Designing a minibinder against a YjzC-like protein

The target was a YjzC-like protein from Bacillaceae, possibly a single domain of it: MGNQQYEHATDEVVEESGAYTCEAGITKRLNKGDKFPSCPELEVATYWKHAEGHHHNSGEPVTESGTYIDEDGDEMELEEGATFPNCPKAGTPTQWRHAGN

The starting minibinder was: SKKLRRALRRAAERAIRKQIRKLFKQFRKIAKKIKSRRRKRRFKKLIGKYLAKYYKILREAKKIRSKKQAKRVLRRFRRLNRKLKRALRRFLRQ

Computed backbone of the complex, before any changes:
């Protein structure tokens, strides 16, 4: 159940500020509280996902449940309300991104 | 079995999602070639109508619980593909 799927529909509220990519491959920065727009080029309803490269540091709150991968390739399922952990292997701070598949 | 039914559901979902992404790429290419603002607006309205239908079929695919349901969803998917192809041909001939 990955954040790599296009799960955010046009007009849904953006819950987390960041860069998002629509199904047409267009990326746009959106702020928490915004509504997901229509496709910028085609002006049709579409679905959005977190853009590739959207990173979360260890210690940040998890605001969206999903599968995440750290800089070392470790995959973890993290739930909304949890905290992004340190690297499972080294125990040091790391960056997490939505896992691909 | 549950494994087989889950596999059928996921396969249908993947096929439909792959088609949607392919269509967006195609639609972007077509839209770039349209010079008239009125014709481009008509194109956007046409493709929006069909994309909504693909999303409806995708939602139905997520509910697949049996082989019978999978066959029904895929039949509708194939029919929609044919309808879109004809609609695009008509539009491009104008």
């Amino acid at each position: 159940m990955g954040n790599q799927q296009y799960e955010h529909a046009t007009d849904e509220v953006v819950e987390e500020s960041g860069a998002y990519t629509c199904e047409a491959g267009i990326t746009k920065r959106l702020n928490k509280g915004d509504k997901f727009p229509s496709c910028p080029e085609l002006e049709v309803a579409t679905y959005w996902k977190h853009a590739e490269g959207h990173h979360h540091n260890s210690g940040e709150p998890v605001t969206e449940s999903g599968t995440y991968i750290d800089e070392d390739g470790d995959e973890m399922e993290l739930e909304e309300g949890a905290t992004f952990p340190n690297c499972p292997k080294a125990g040091t701070p790391t960056q997490w991104r939505h896992a691909g598949n | 079995s549950k494994k087989l039914r889950r596999a059928l559901r996921r396969a249908a979902e993947r096929a439909i999602r792959k088609q949607i992404r392919k269509l967006f790429k195609q639609f972007r290419k077509i839209a770039k070639k349209i010079k008239s603002r009125r014709r481009k607006r008509r194109f956007k309205k046409l493709i929006g109508k069909y994309l909504a239908k693909y999303y409806k079929i995708l939602r139905e695919a997520k509910k697949i619980r049996s082989k019978k349901q999978a066959k029904r969803v895929l039949r509708r998917f194939r029919r929609l593909n044919r309808k879109l192809k004809r609609a695009l041909r008509r539009f491009l001939r104008q």

Every structure and binding outcome described here came from computation, and none was measured.

1. We began with I47Y, in the binder's second helix, where isoleucine packed against L42 and V44 of the target. All told, the I47Y variant was predicted to bind more weakly than the starting design, which remained the baseline. The complex could not be modelled with confidence. A bulky ring with a polar tip may have fitted poorly against those two aliphatic side chains.

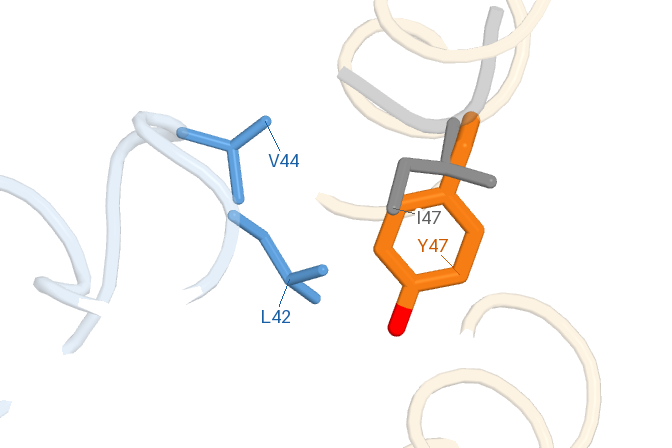
The binder's I47Y mutation beside target L42 and V44, with the old side chain in gray, the new one in orange and the target's residues in blue. In every panel, a dashed line is a polar contact in that particular model; the description keeps to bonds found in a majority of the models.

2. Next came I20S/K32V, both in the first helix. I20 grazed the target's E23, and K32 grazed its E41. When we introduced I20S/K32V, what we saw was looser predicted binding, so the baseline stayed. No reliable pose emerged. Valine removed a positive charge near a glutamate, and serine offered less surface than isoleucine, but we could not separate the two effects.

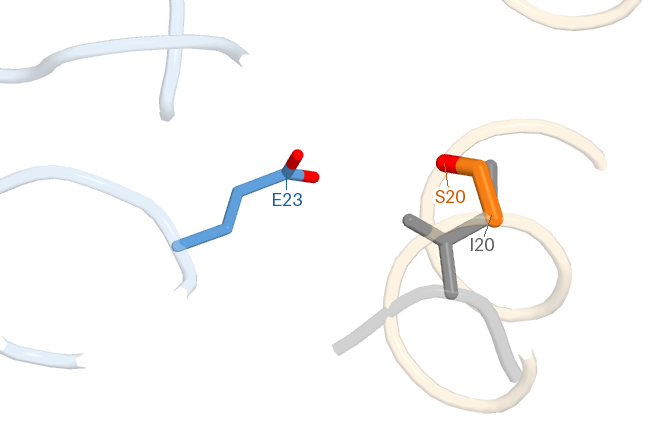
The binder's I20S mutation near target E23.

3. K32L/L51H changed the lysine near target E41, along with a second-helix leucine that rested on target V44. What K32L/L51H did to predicted binding was weaken it, and neither mutation was kept. Again the binder's placement was uncertain. A polar histidine plausibly suited valine less well than leucine had, although the lost charge at position 32 could also have mattered.

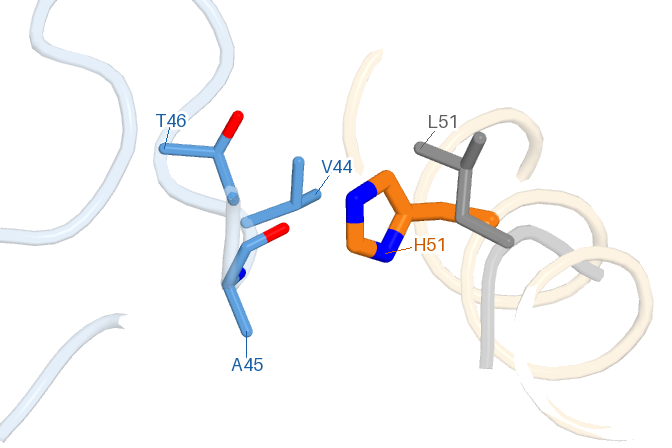
The binder's L51H mutation with target V44, A45 and T46.

4. I20T changed only the isoleucine that brushed target E23. With I20T, the binder was predicted to hold the target far more firmly, and this became the baseline. T20 formed a hydrogen bond to E23. Elsewhere, binder R17 gained a hydrogen bond to the backbone of target Y6, and binder Y55 now packed on target T46. Threonine probably suited the site by offering the glutamate a hydroxyl while keeping isoleucine's branched shape. Serine had offered a hydroxyl too, but it lacked the branch and had come paired with K32V.

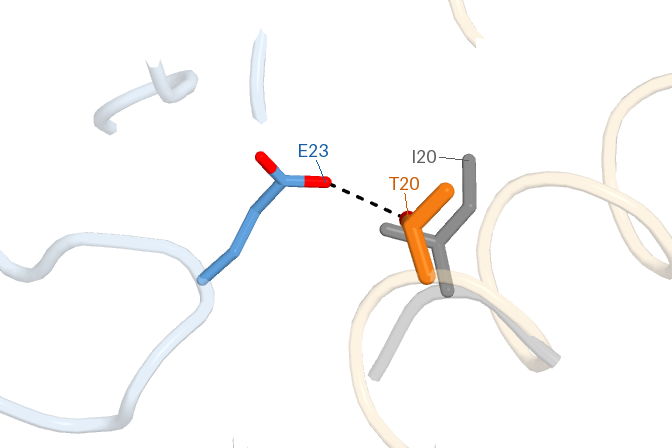
The binder's I20T mutation near target E23.

5. Now consider F24L/R59V. F24, in the first helix, lay against the target's E23, A24, C39, L42, V44 and T46, while R59, in the second, had no lasting contact. All told, the F24L/R59V variant bound more weakly in the prediction, and we kept the baseline. L24 reached only E23 and A24, and V59 made no steady contact, though binder Y55 picked up a hydrogen bond to target T46. The likely cost was that leucine could not cover the patch the ring had spanned.

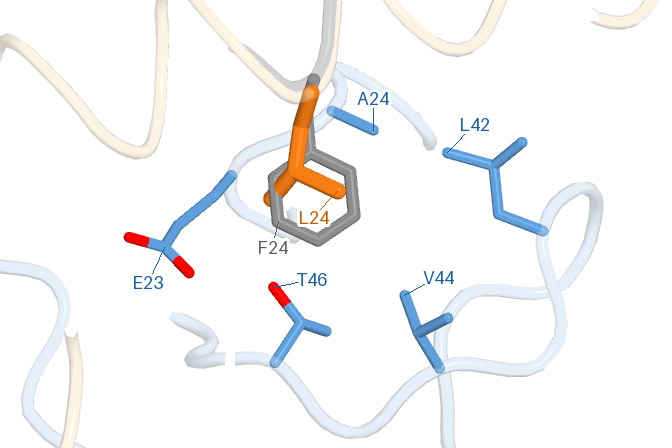
The binder's F24L mutation with target E23, A24, L42, V44 and T46, the old binder laid onto the new pose.

6. R14F/R21L replaced two arginines in the first helix. R14 had no regular partner, and R21 packed on target Y6 and E23. When we introduced R14F/R21L, what we saw was tighter predicted binding, and both mutations joined the baseline. F14 only skimmed target N3, while L21 touched the same residues as before, so the contacts did not explain the gain. Position 21 apparently needed no charge to pack there, but neither mutation could be credited alone.

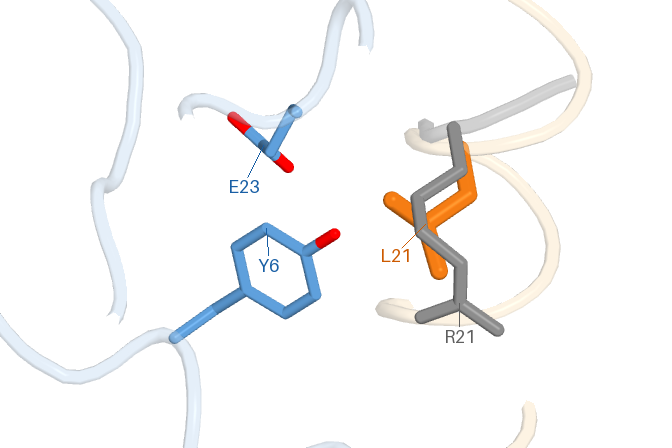
The binder's R21L mutation beside target Y6 and E23.

7. G48P altered a glycine in the second helix that lightly touched target V44. What G48P did to predicted binding was weaken it sharply, leaving the baseline in place. The model gave no dependable pose. Proline cannot donate a backbone hydrogen bond and tends to kink a helix, so it may have displaced the binder's nearby I47 and L51.

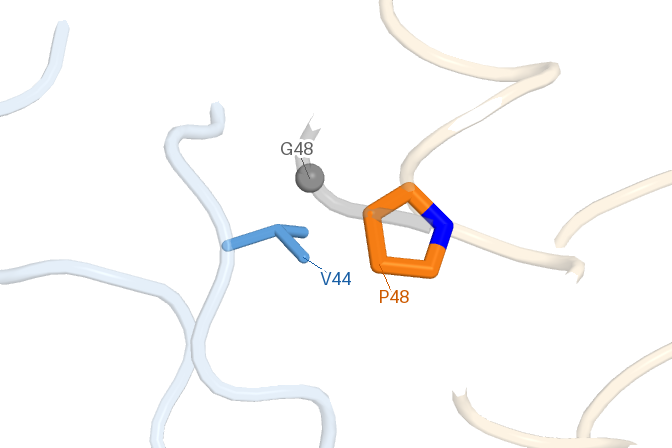
The binder's G48P mutation near target V44.

8. Further along that helix was Y55E/L58F. Y55 hydrogen-bonded to target E23 and packed on E23, T46 and Y47, whereas L58 had no consistent contact. With Y55E/L58F, the binder held the target much less firmly in the prediction, and the pair was dropped. E55 touched only target Y47, to which it hydrogen-bonded, and F58 found no steady partner. Binder R17 switched its salt bridge from target E7 to E23, T20 lost its bond to E23, and F24 left target C39. New contacts from binder F27 to target L42, and from binder K44 to the backbone of target E41, evidently did not compensate. Trading a ring for a negative charge near E23 probably unsettled the interface.

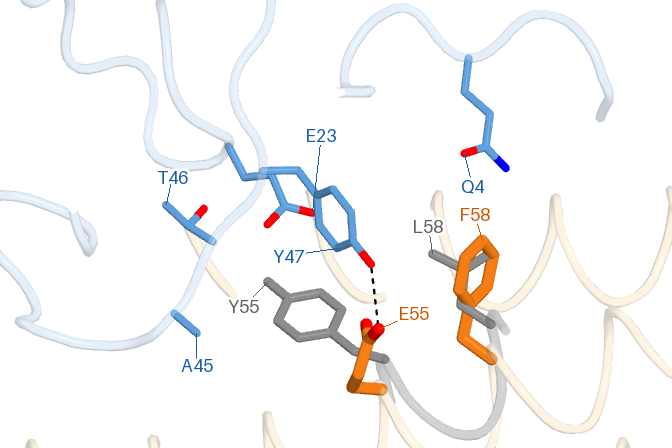
The binder's Y55E/L58F mutations with target Q4, E23, A45, T46 and Y47.

9. R28V took us back to the first helix. R28 hydrogen-bonded to the backbone of target A24, formed a salt bridge with E41, and packed on I26, E41 and L42. All told, the R28V variant was computed to bind more weakly, so the baseline stood. V28 still packed on E41 and L42, but the polar links and the I26 contact were gone. The site seemed to favor a longer side chain able to donate hydrogen bonds.

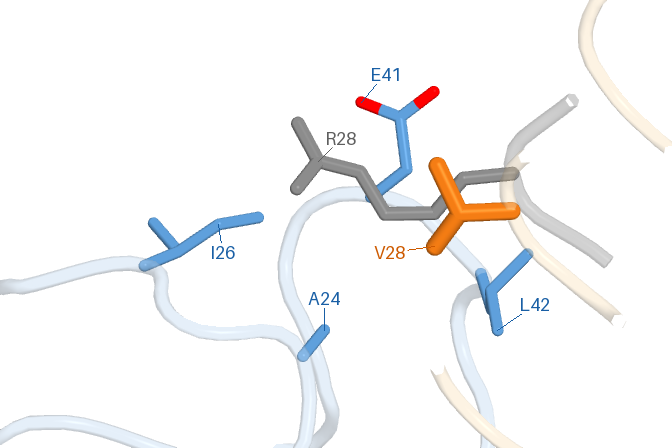
The binder's R28V mutation among target A24, I26, E41 and L42.

10. F27K/Y55M changed one aromatic residue in each helix. F27 just reached target L42, and Y55 made its hydrogen bond to target E23 while packing on E23, T46 and Y47. When we introduced F27K/Y55M, what we saw was much looser predicted binding, and we carried neither forward. There was no trustworthy pose to inspect. Methionine, like glutamate earlier, lacked tyrosine's ring and hydroxyl, which suggested that these mattered, though lysine beside a leucine may have contributed.

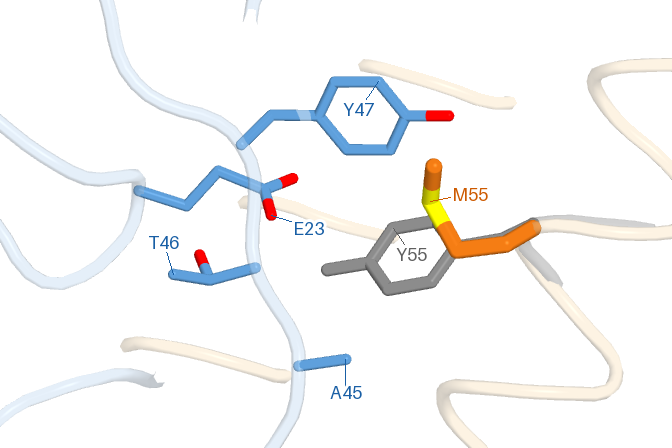
The binder's Y55M mutation with target E23, A45, T46 and Y47, the variant laid onto the earlier design's pose.

11. R28Q/K32R changed residues one helical turn apart. R28 bonded to the target's A24 backbone and E41 and packed on I26 and L42, while K32 hardly reached E41. What R28Q/K32R did to predicted binding was strengthen it, giving us a new baseline. Q28 kept the backbone bond, hydrogen-bonded to E41, and packed on A24, E41 and L42. R32 now supplied the salt bridge to E41. Binder Y55 also gained a bond to the backbone of target A45, and binder L58 packed on target Y47. The pair may have worked by sharing the glutamate, but neither mutation was tested alone.

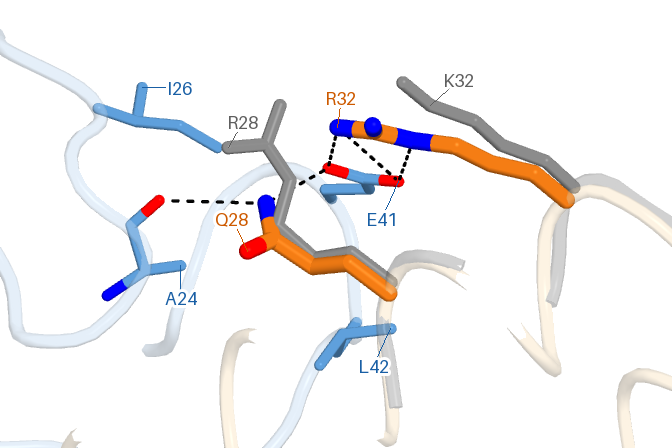
The binder's R28Q/K32R mutations with target A24, I26, E41 and L42.

12. Then came L21K/Q28R. L21 sat against target Y6 and E23, and Q28 hydrogen-bonded to the target's A24 backbone and E41. With L21K/Q28R, the binder was expected to hold the target far less firmly, and the baseline was unchanged. K21 kept Y6 but lost E23. R28 regained its earlier contacts, including the salt bridge to E41. Lysine may have packed less well than leucine, or arginines at both 28 and 32 may have crowded each other. The contacts did not account for so large a drop.

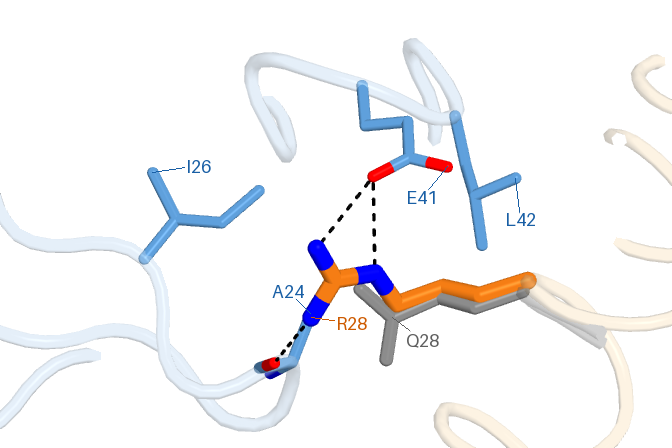
The binder's Q28R mutation with target A24, I26, E41 and L42.

13. R17A/Q28I replaced two polar residues in the first helix. R17 bonded to the backbone of target Y6 and formed a salt bridge with E7, while Q28 bonded to the target's A24 backbone and E41. All told, the R17A/Q28I variant was predicted to bind more weakly and was set aside. A17 made no stable contact, and I28 packed on A24, E41 and L42 without hydrogen bonds. Binder L58 also left target Y47, and binder K62 lost its salt bridge to E7. As with valine at 28, packing alone probably could not replace the polar links, although R17A might have caused much of the loss.

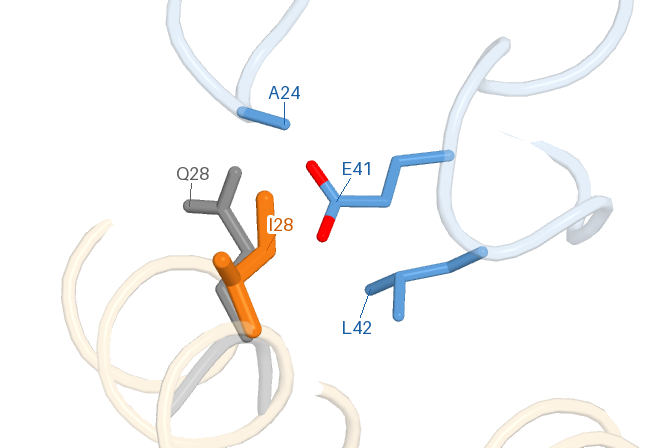
The binder's Q28I mutation with target A24, E41 and L42.

14. R17Q/F24I changed the arginine that engaged target Y6 and E7, and the ring that spanned target E23, A24, C39, L42, V44 and T46. When we introduced R17Q/F24I, what we saw was far looser predicted binding, so we stayed with the baseline. No convincing pose was found. Glutamine could not form a salt bridge, and isoleucine was probably too small for the patch, so either could have been responsible.

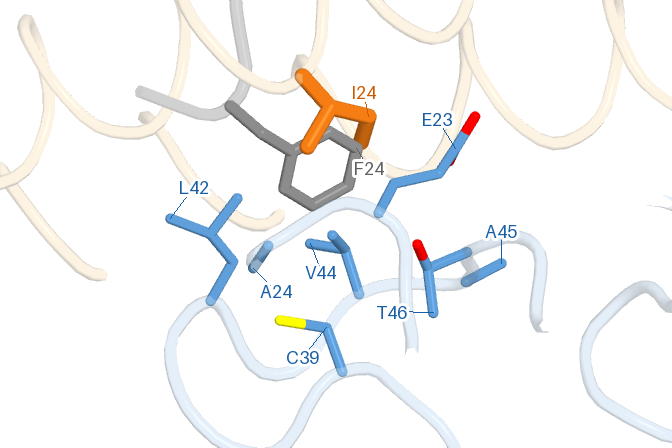
The binder's F24I mutation with target E23, A24, C39, L42, V44, A45 and T46.

15. R17K/F24Y made conservative changes to the same arginine at target Y6 and E7 and the same broadly packed ring. What R17K/F24Y did to predicted binding was weaken it greatly, and the baseline held. Y24 kept all the packing and added hydrogen bonds to target T46 and the A45 backbone. However, K17 left Y6 and E7 for a salt bridge with target E23, binder Y55 lost its bond to A45, and binder K62 lost E7. The new hydroxyl may have competed with Y55, or lysine may have failed to anchor the E7 region. Either way, added hydrogen bonds did not guarantee a better prediction.

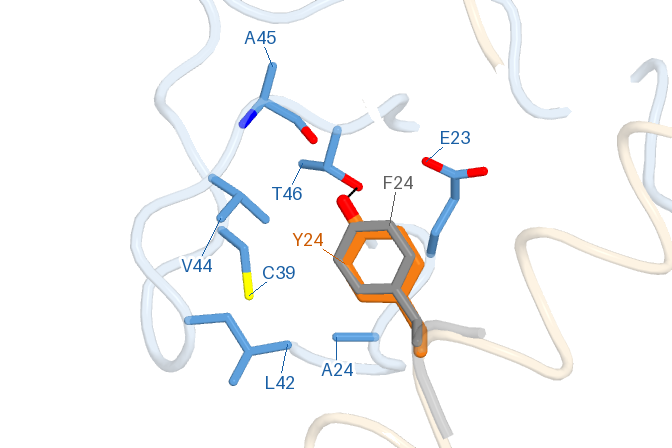
The binder's F24Y mutation with target E23, A24, C39, L42, V44, A45 and T46.

16. F24H changed only the phenylalanine lying across target E23, A24, C39, L42, V44 and T46. With F24H, the binder held the target far less firmly in the prediction, and we retained the baseline. The binder could not be placed with any certainty. This single mutation showed that position 24 mattered in its own right, probably because a smaller, polar ring matched the largely nonpolar patch poorly.

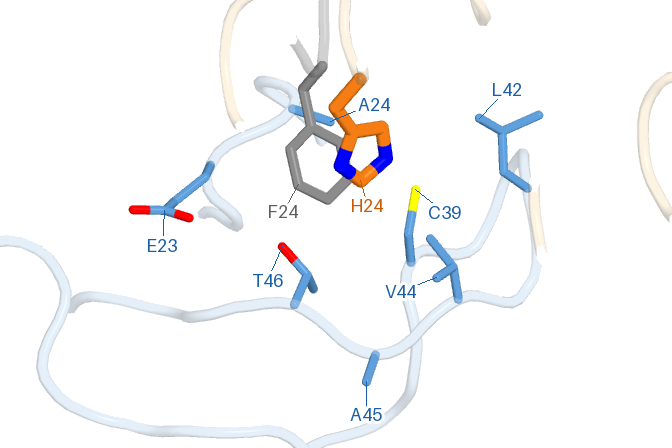
The binder's F24H mutation with target E23, A24, C39, L42, V44, A45 and T46.

The best design overall was candidate 11, carrying R14F/I20T/R21L/R28Q/K32R. It had a confidently modelled interface and was predicted to bind far better than the starting design. Its sequence was: SKKLRRALRRAAEFAIRKQTLKLFKQFQKIARKIKSRRRKRRFKKLIGKYLAKYYKILREAKKIRSKKQAKRVLRRFRRLNRKLKRALRRFLRQ

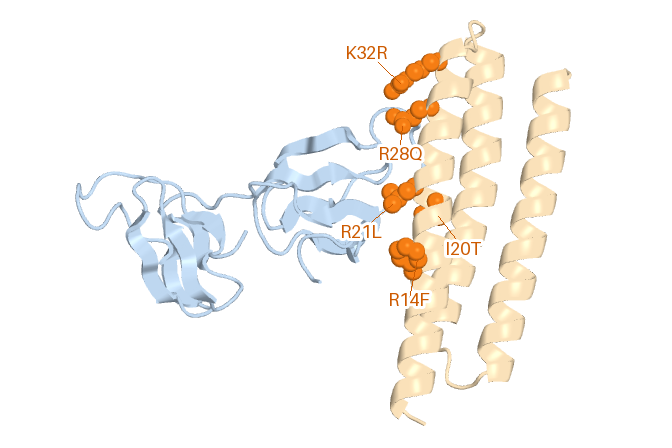
The whole final complex, with the target in pale blue, the binder in pale orange and the side chains that differ from the start as orange spheres.

So what did this target want from a binder? The predictions favored nonpolar cover for its loop residues around A24, C39, L42 and V44. That meant phenylalanine at binder position 24, with aliphatic I47 and L51 alongside. Around this core, they favored partners for the target's glutamates. Binder T20 and Y55 offered hydroxyls to E23, with Y55 also lying against target A45, T46 and Y47. Binder Q28 and R32 shared E41, with Q28 also bonding to the target's A24 backbone. Binder R17 and K62 met E7, and K44 met E43. Binder L21 and L58 packed on the target's Y6 and Y47, respectively.

The predictions disfavored smaller or more polar residues at binder position 24, tyrosine at 47, proline at 48, and side chains unable to hydrogen-bond at 28. They also argued against replacing R17, L51 or Y55, or putting a nonpolar residue at 32, although that evidence came only from paired mutations.